# Remodelling a nanobody against a DUF2249 domain

The target was a DUF2249 domain-containing protein from Rhodospirillales, possibly just one domain of a longer chain. The binder was a nanobody of 117 residues, numbered here sequentially rather than by an antibody convention.

Target sequence: MVEDTNARDASVDDAIPSFDLRGLEPPQPAVAILTLIDGPDCGDAILVRLEREPIFLYPELLERGWRWELVSSLPGDVNLRLTRNLRKTE

Starting nanobody: QVQLQESGGGLVQAGGSLRLSCAASGSSISDYQMGWYRQAPGKQRELVAVINSYVRISADSVKGRFTISRDNAKNTVYLQMDSLRPEDTAVYYCNAVEKGKRYDKYWGQGTQVTVSS

Backbone model:
Amino acid sequence: MVEDTNARDASVDDAIPSFDLRGLEPPQPAVAILTLIDGPDCGDAILVRLEREPIFLYPELLERGWRWELVSSLPGDVNLRLTRNLRKTE
Amino acid sequence: QVQLQESGGGLVQAGGSLRLSCAASGSSISDYQMGWYRQAPGKQRELVAVINSYVRISADSVKGRFTISRDNAKNTVYLQMDSLRPEDTAVYYCNAVEKGKRYDKYWGQGTQVTVSS
Repeated sequence: MVEDTNARDASVDDAIPSFDLRGLEPPQPAVAILTLIDGPDCGDAILVRLEREPIFLYPELLERGWRWELVSSLPGDVNLRLTRNLRKTE
Repeated sequence: QVQLQESGGGLVQAGGSLRLSCAASGSSISDYQMGWYRQAPGKQRELVAVINSYVRISADSVKGRFTISRDNAKNTVYLQMDSLRPEDTAVYYCNAVEKGKRYDKYWGQGTQVTVSS
């Protein structure tokens, strides 16, 4: 969902960077997500595509001030939106 | 504590290739999360690719075309850019983040890449 966007042909460059992390062996997908969100200039949101829902990662996301939304979930094709909390509570 | 200097930018026609280099000094890049970012005019700076001891990640917009790599012996990070498109036109920045210390981030001055159609 995007509230205020001029959406066109599902472009990655429109607003939210996206990363297809399929094909990585565990635990690399979780490491990749943490690498992305711990980096500079990540912005307020990213989209990640995964082979499975990373339920074990969710406590780590909360600890770092991020929340998640499952955009879509099919076998082998999970799309997750990660969003930084607006007020970074420590 | 680490100084970063990018090189290798320039003007190239669409479909062409460039290789960017980021030479680091003052510290070993093996202790850092190294990344390439880019900023096109009027846009926010965005991650292109990142590498550390565990993973190598590229943004979907460049996946399959750009490859980040590093050579610890030369203390240098590279961005191989193939199949360049006009929308890849931007200033490309090298970045280093010390593992576990989000406040210790370092940037190069950037190198211009211009892709003509």

All structures and binding effects described here are computational predictions, not experimental measurements.

The starting nanobody presented CDR2 to a target helix. Its V50, Y54, V55 and I57 lay against a surface formed by target Q28, V31, A32, T35 and L36, while its N52 and the CDR1 residue Q33 hydrogen-bonded to T35. On one side, binder L47 and A59 touched F19 in a target strand, and binder D60 and K63 made hydrogen bonds along that strand, from S18 to D20. On the other, binder Y37, N95, V97, K105 and W107 gathered around P40 in a target loop, and binder R45 formed a salt bridge with neighbouring D41.

Every replacement below was made in the nanobody. Each mutant was built from, and compared with, the incumbent, meaning the best design up to that point.

## 1. Q33→N

Q33→N, in CDR1, was predicted to be advantageous. Asparagine keeps glutamine's amide on a side chain one carbon shorter. It still rested against target T35 but gave up the hydrogen bond to that residue's backbone. Elsewhere, binder R45 took over from Y37 in packing against target D41, and binder V55 and I57 lost touch with T35. These shifts do not readily explain the gain, though they suggest the hydrogen bond was dispensable. This mutant became the incumbent.

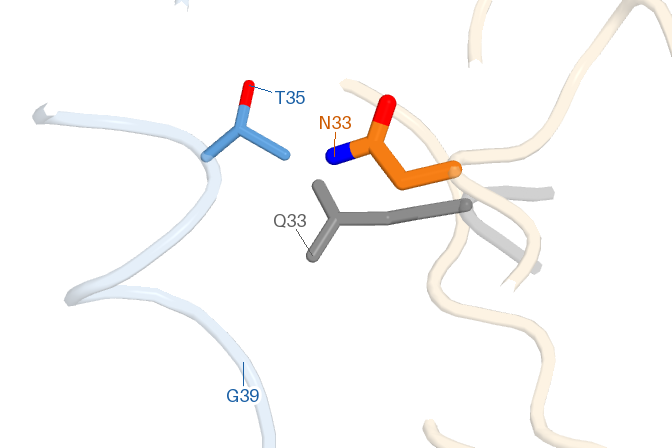
Q33→N near target T35 and G39, with the old side chain gray, the new one orange and target residues blue. These views use one predicted model apiece and draw its polar contacts as dashes; the text goes by what most predictions agree on, which may be fewer bonds.

## 2. V50→H + Y54→L + I57→L + V97→Y

Predicted affinity fell sharply with V50→H + Y54→L + I57→L + V97→Y, and no reliable binding arrangement emerged. In the incumbent, binder V50 touched target T35, Y54 lay on V31, and I57 sat among F19, L21, A32 and L36. Binder V97 only grazed the target loop. A bulkier, polar histidine may have fitted poorly against the helix, but the replacements cannot be judged separately.

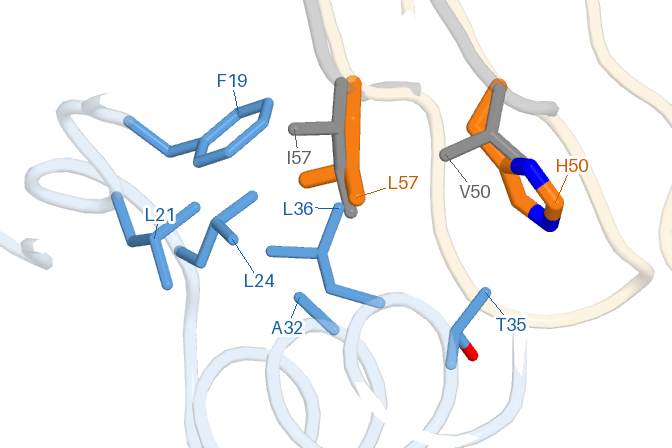
I57→L and V50→H, with target F19, L21, L24, A32, T35 and L36.

## 3. N33→Q + V50→H + N95→W + K105→M

N33→Q + V50→H + N95→W + K105→M was predicted to be very damaging, leaving the nanobody's placement uncertain. Binder positions 33 and 50 had met target T35, while 95 and 105 in CDR3 had met P40. Tryptophan needs far more room than asparagine, so crowding at the loop is one possible cause.

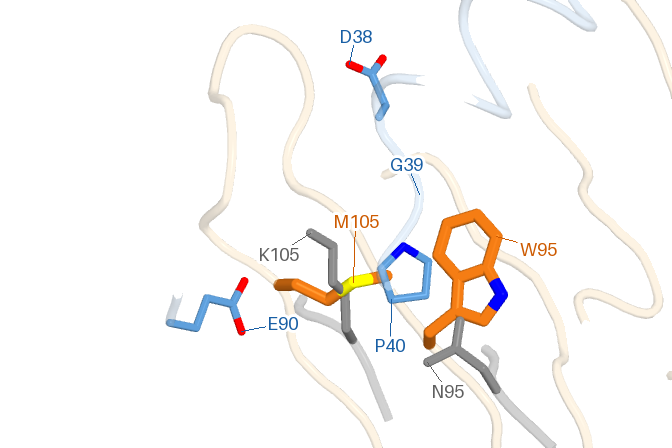
K105→M and N95→W, with target D38, G39, P40 and E90.

## 4. I57→T + S58→D + R102→V + K105→L

Predicted affinity was much lower for I57→T + S58→D + R102→V + K105→L, which had no dependable modelled complex. Threonine brought a hydroxyl to a position facing hydrophobic target residues, and valine could not reproduce binder R102's salt bridge with target D38. The mutant also lost two positive charges and gained a negative one, plausibly a poor match for an acidic target.

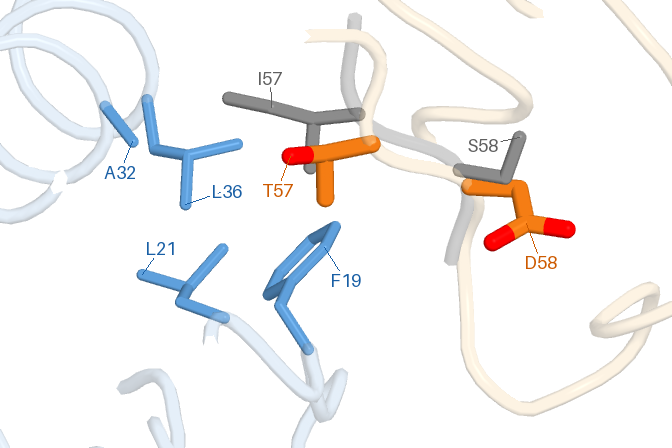
I57→T and S58→D overlaid on the incumbent's pose, with target F19, L21, A32 and L36.

## 5. N33→S + N95→Q + R102→H + K105→P

The combination N33→S + N95→Q + R102→H + K105→P was predicted to be severely harmful and could not be positioned with confidence. Histidine is shorter than arginine and mostly uncharged at neutral pH, making it a weak substitute opposite target D38. Proline may also have distorted CDR3 where K105 had touched target P40.

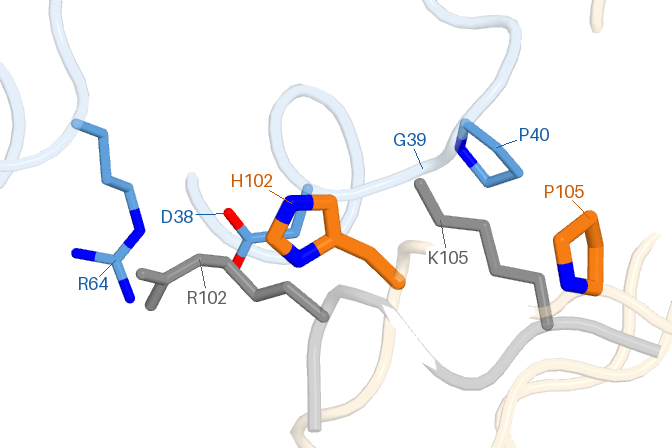
R102→H and K105→P, with target D38, G39, P40 and R64.

## 6. N52→F + Y54→S + I57→W + S58→Y

With N52→F + Y54→S + I57→W + S58→Y, predicted affinity decreased steeply, and the binding mode was unresolved. Phenylalanine cannot supply the side-chain hydrogen bond that binder N52 made to target T35. Tryptophan at 57 may have been too large for the space between the target's strand and helix.

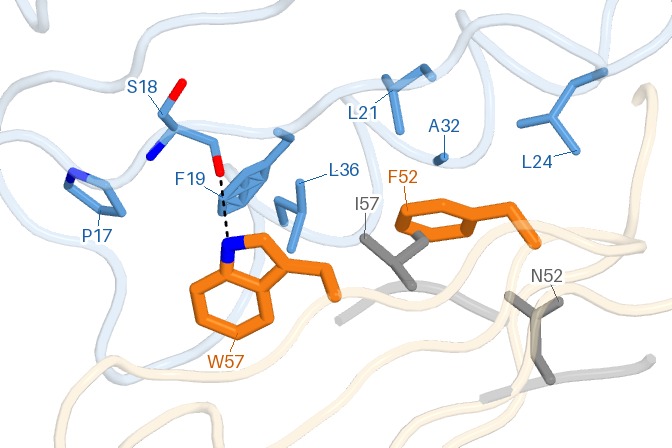
I57→W and N52→F, with target P17, S18, F19, L21, L24, A32 and L36.

## 7. N95→R

On its own, N95→R was predicted to be highly damaging. Asparagine had touched target P40, whereas the longer arginine spread across G39, P40 and D41, with no salt bridge to the aspartate. Meanwhile, binder Y37 and W107 lost their packing on P40, and R45 lost its packing on D41. Arginine apparently extended its own reach at the expense of the framework's fit around the loop.

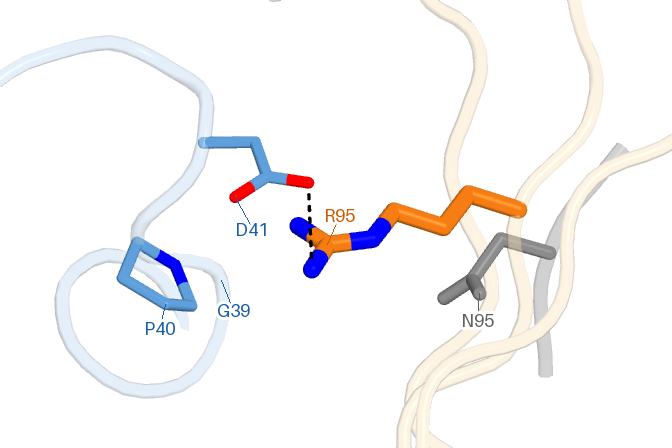
N95→R beside target G39, P40 and D41.

## 8. N52→D + S58→H + A59→S + N95→P

N52→D + S58→H + A59→S + N95→P gave far lower predicted affinity, although each position kept its partner. Binder D52 still hydrogen-bonded to target T35 and now packed against it, H58 grazed F19, S59 rested on F19, and P95 touched P40.

Elsewhere, binder Y37 gained packing and a hydrogen bond at target D41, and V50 reached L36. Against that, binder N33 left T35, R45 stopped packing on D41, and Y54 lost its backbone hydrogen bond to Q28. This mixed exchange does not clearly account for so large a drop.

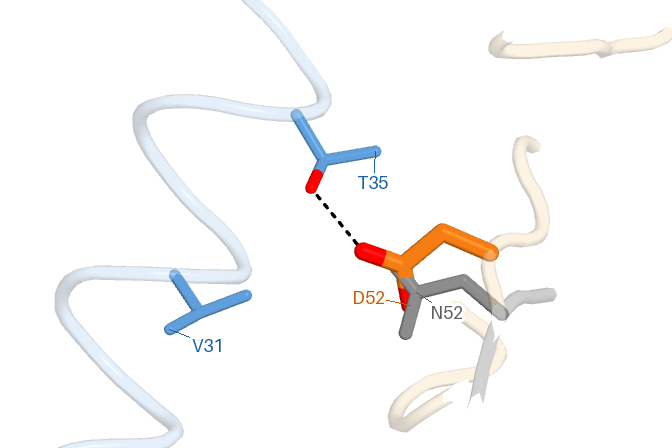
N52→D beside target V31 and T35.

## 9. I57→K

I57→K was predicted to be very harmful, and no trustworthy complex was obtained. Isoleucine had nestled among target F19, L21, A32 and L36, all nonpolar. Lysine would bring a charged group that is costly to strip of water. As the only replacement, it gives direct support to the idea that this patch prefers a hydrophobic partner.

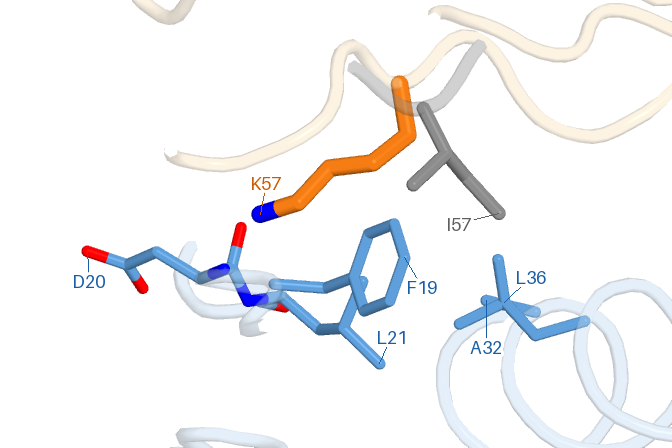
I57→K overlaid on the incumbent's pose, with target F19, D20, L21, A32 and L36.

## 10. N52→G + I57→Y + S58→G + A59→V

A large decrease in predicted affinity followed N52→G + I57→Y + S58→G + A59→V, with no settled placement on the target. Glycine removed the side chain that bonded to target T35, while tyrosine and valine both added bulk near F19. Crowding and a more flexible CDR2 are both possible explanations.

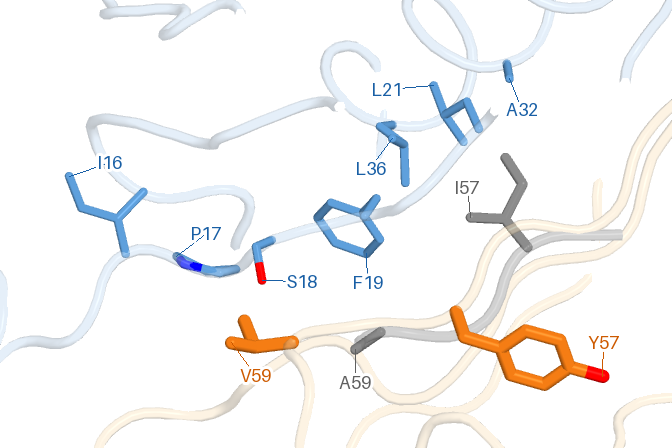
I57→Y and A59→V overlaid on the incumbent's pose, with target I16, P17, S18, F19, L21, A32 and L36.

## 11. N52→D + Y54→G + I57→F + S58→G

N52→D + Y54→G + I57→F + S58→G was predicted to be strongly damaging, and its orientation remained in doubt. Glycine at 54 left no side chain to cover target V31. Phenylalanine kept position 57 hydrophobic, but its broad ring may not have suited the space beside target F19 and L36.

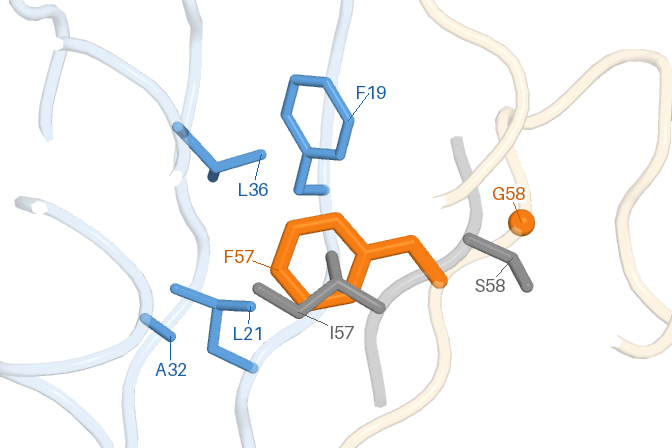
I57→F and S58→G overlaid on the incumbent's pose, with target F19, L21, A32 and L36.

## 12. V55→L + I57→W + S58→L + A59→L

For V55→L + I57→W + S58→L + A59→L, predicted affinity was far lower, with no convincing complex. Binder V55 had fitted against target Q28, V31 and A32, and positions 57 to 59 had bordered F19. Every replacement enlarged a side chain, suggesting that this face lacked room for so much hydrophobic bulk.

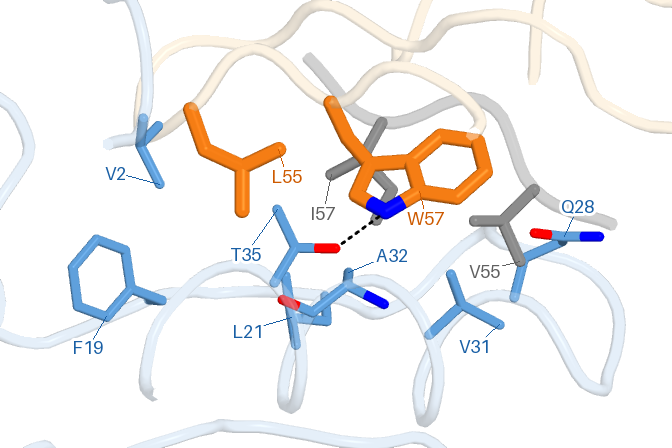
I57→W and V55→L, with target V2, F19, L21, Q28, V31, A32 and T35.

## 13. N33→R + V50→N + Y54→L + N95→L

N33→R + V50→N + Y54→L + N95→L was predicted to do substantial harm and yielded no reliable binding geometry. It placed a long, charged residue and a polar one where binder N33 and V50 had packed against target T35. With the partners of target V31 and P40 altered too, the cause could not be assigned.

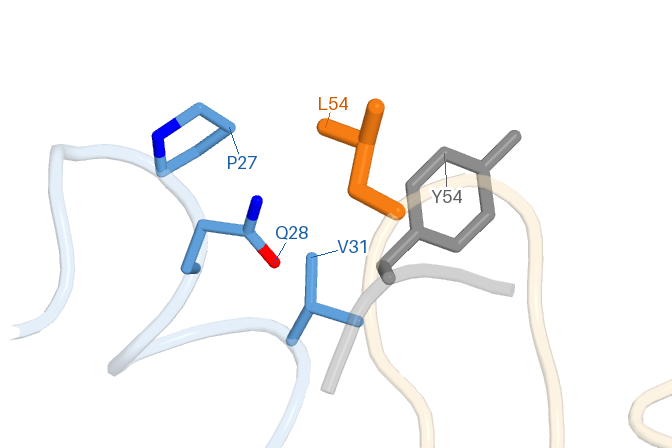
Y54→L near target P27, Q28 and V31.

## 14. N95→L

N95→L alone lowered predicted affinity greatly. Leucine touched target P40 just as asparagine had, so the contacts offer no explanation. Taken with the arginine result, this suggests that position 95 benefits from asparagine's compact, polar character, even opposite a nonpolar proline ring.

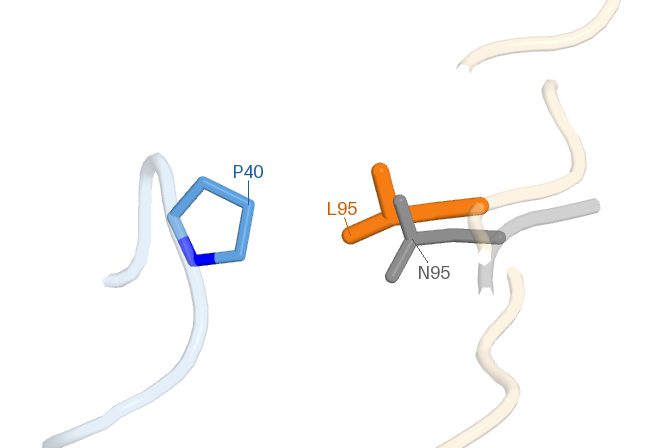
N95→L beside target P40.

## 15. S30→T + Y54→V + I57→V + K101→N

Predicted affinity increased with S30→T + Y54→V + I57→V + K101→N. Binder positions 30 and 101 had no stable target contact before or after. V54 kept the packing on target V31 and the hydrogen bond to Q28, which came from the binder's backbone and needed no tyrosine ring. V57 still reached target F19, L21, A32 and L36.

Binder K105 gained a hydrogen bond to the backbone of target G39, while R45 lost packing on D41. Smaller side chains may have let CDR2 settle more comfortably, but no single replacement can be credited. All four were carried into the new incumbent.

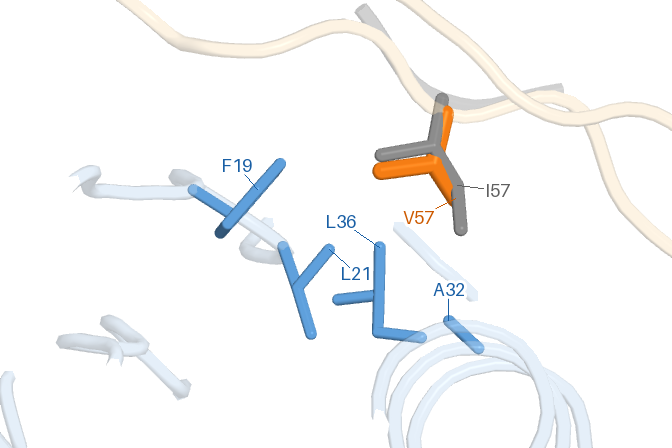
I57→V among target F19, L21, A32 and L36.

## 16. G100→A

G100→A was predicted to be harmless, leaving affinity about the same. Neither glycine nor alanine at this CDR3 position made lasting contact with the target, so the extra methyl group probably had little to disturb. The incumbent was retained.

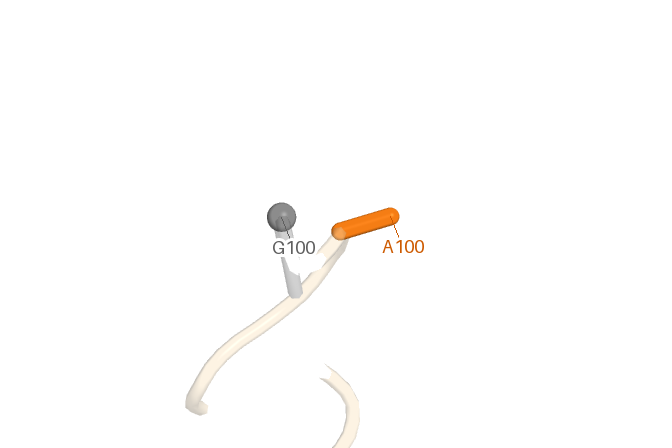
G100→A, with no target residue close enough to be drawn.

## 17. V50→A + V54→F + V55→T + S58→T

V50→A + V54→F + V55→T + S58→T was predicted to be very damaging, with no well-defined complex. Alanine shortened the side chain facing target T35, and threonine put a hydroxyl where binder V55 had packed on Q28, V31 and A32. Either could have weakened the helix contact. An aromatic at 54 is a less obvious suspect, since tyrosine had been accommodated there.

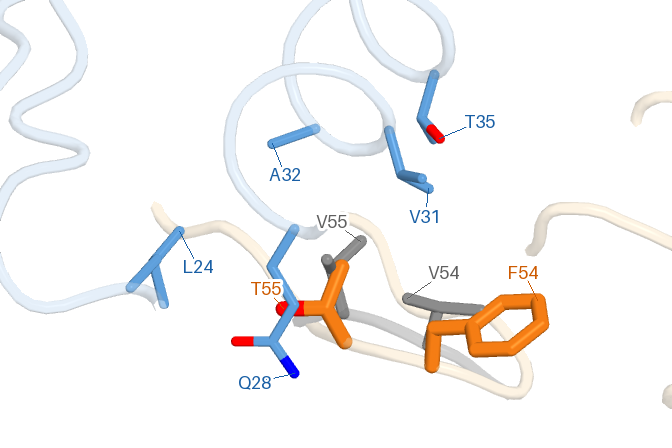
V55→T and V54→F overlaid on the incumbent's pose, with target L24, Q28, V31, A32 and T35.

## 18. V50→A + N95→T + R102→S + K105→R

Predicted affinity dropped heavily for V50→A + N95→T + R102→S + K105→R, and its placement was unreliable. Serine removed binder R102's charge, which had sat unfavourably near target R64 but also formed the salt bridge with D38. Arginine at 105 kept a positive charge, yet might not reproduce lysine's hydrogen bonds to the backbone of target D38 and G39. The changes facing T35 and P40 may also have contributed.

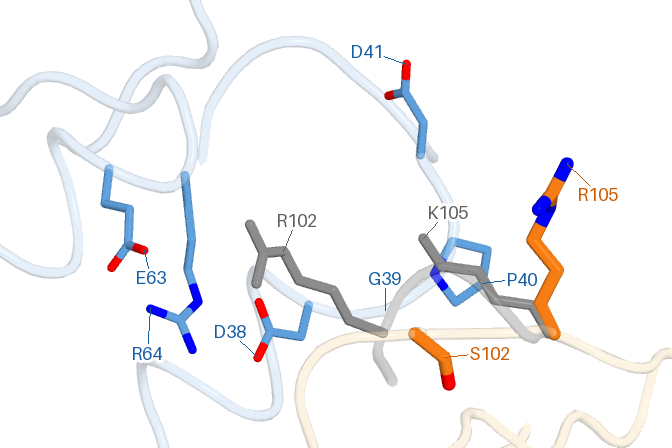
K105→R and R102→S overlaid on the incumbent's pose, with target D38, G39, P40, D41, E63 and R64.

## What this target wants from a binder

The best design was mutant 15, carrying S30→T + Q33→N + Y54→V + I57→V + K101→N. Its modelled interface was confident, and its predicted affinity was much higher than the starting nanobody's.

Final nanobody: QVQLQESGGGLVQAGGSLRLSCAASGSSITDYNMGWYRQAPGKQRELVAVINSVVRVSADSVKGRFTISRDNAKNTVYLQMDSLRPEDTAVYYCNAVEKGNRYDKYWGQGTQVTVSS

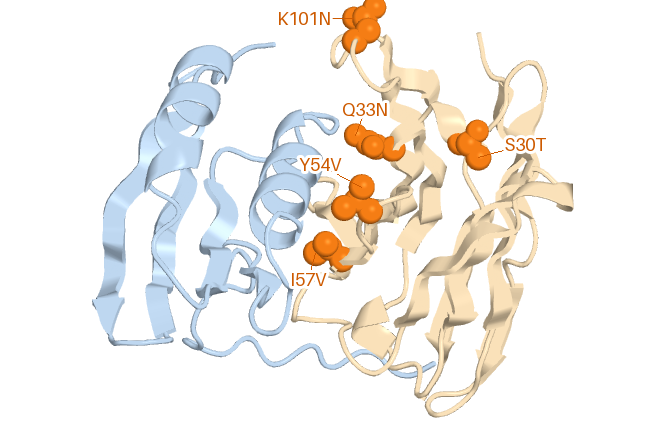
The final complex, with the target pale blue, the nanobody pale orange and side chains that differ from the start shown as orange spheres.

Along the target helix, the predictions favored compact side chains: binder valines at 50, 54, 55 and 57, with N33 packing against target T35 and N52 hydrogen-bonding to it. Position 57 bridged the helix and target F19, where valine or isoleucine fitted and lysine was predicted to be very harmful.

At the target strand, the best design kept L47 and A59 against F19, and the hydrogen bonds from D60 and K63. Binder L47, D60 and K63 were never varied, so their importance is inferred from contacts alone. The same holds for Y37 and W107 around target P40. At that loop, the predictions favored N95 over arginine or leucine, and the best design retained R102 opposite target D38 and K105 against the backbone.

The predictions argued against putting a charge at 57 or replacing N95. More tentatively, because the evidence came from combined replacements, they disfavored enlarging several CDR2 side chains together, introducing glycines there, or removing the positive charges at 102 and 105.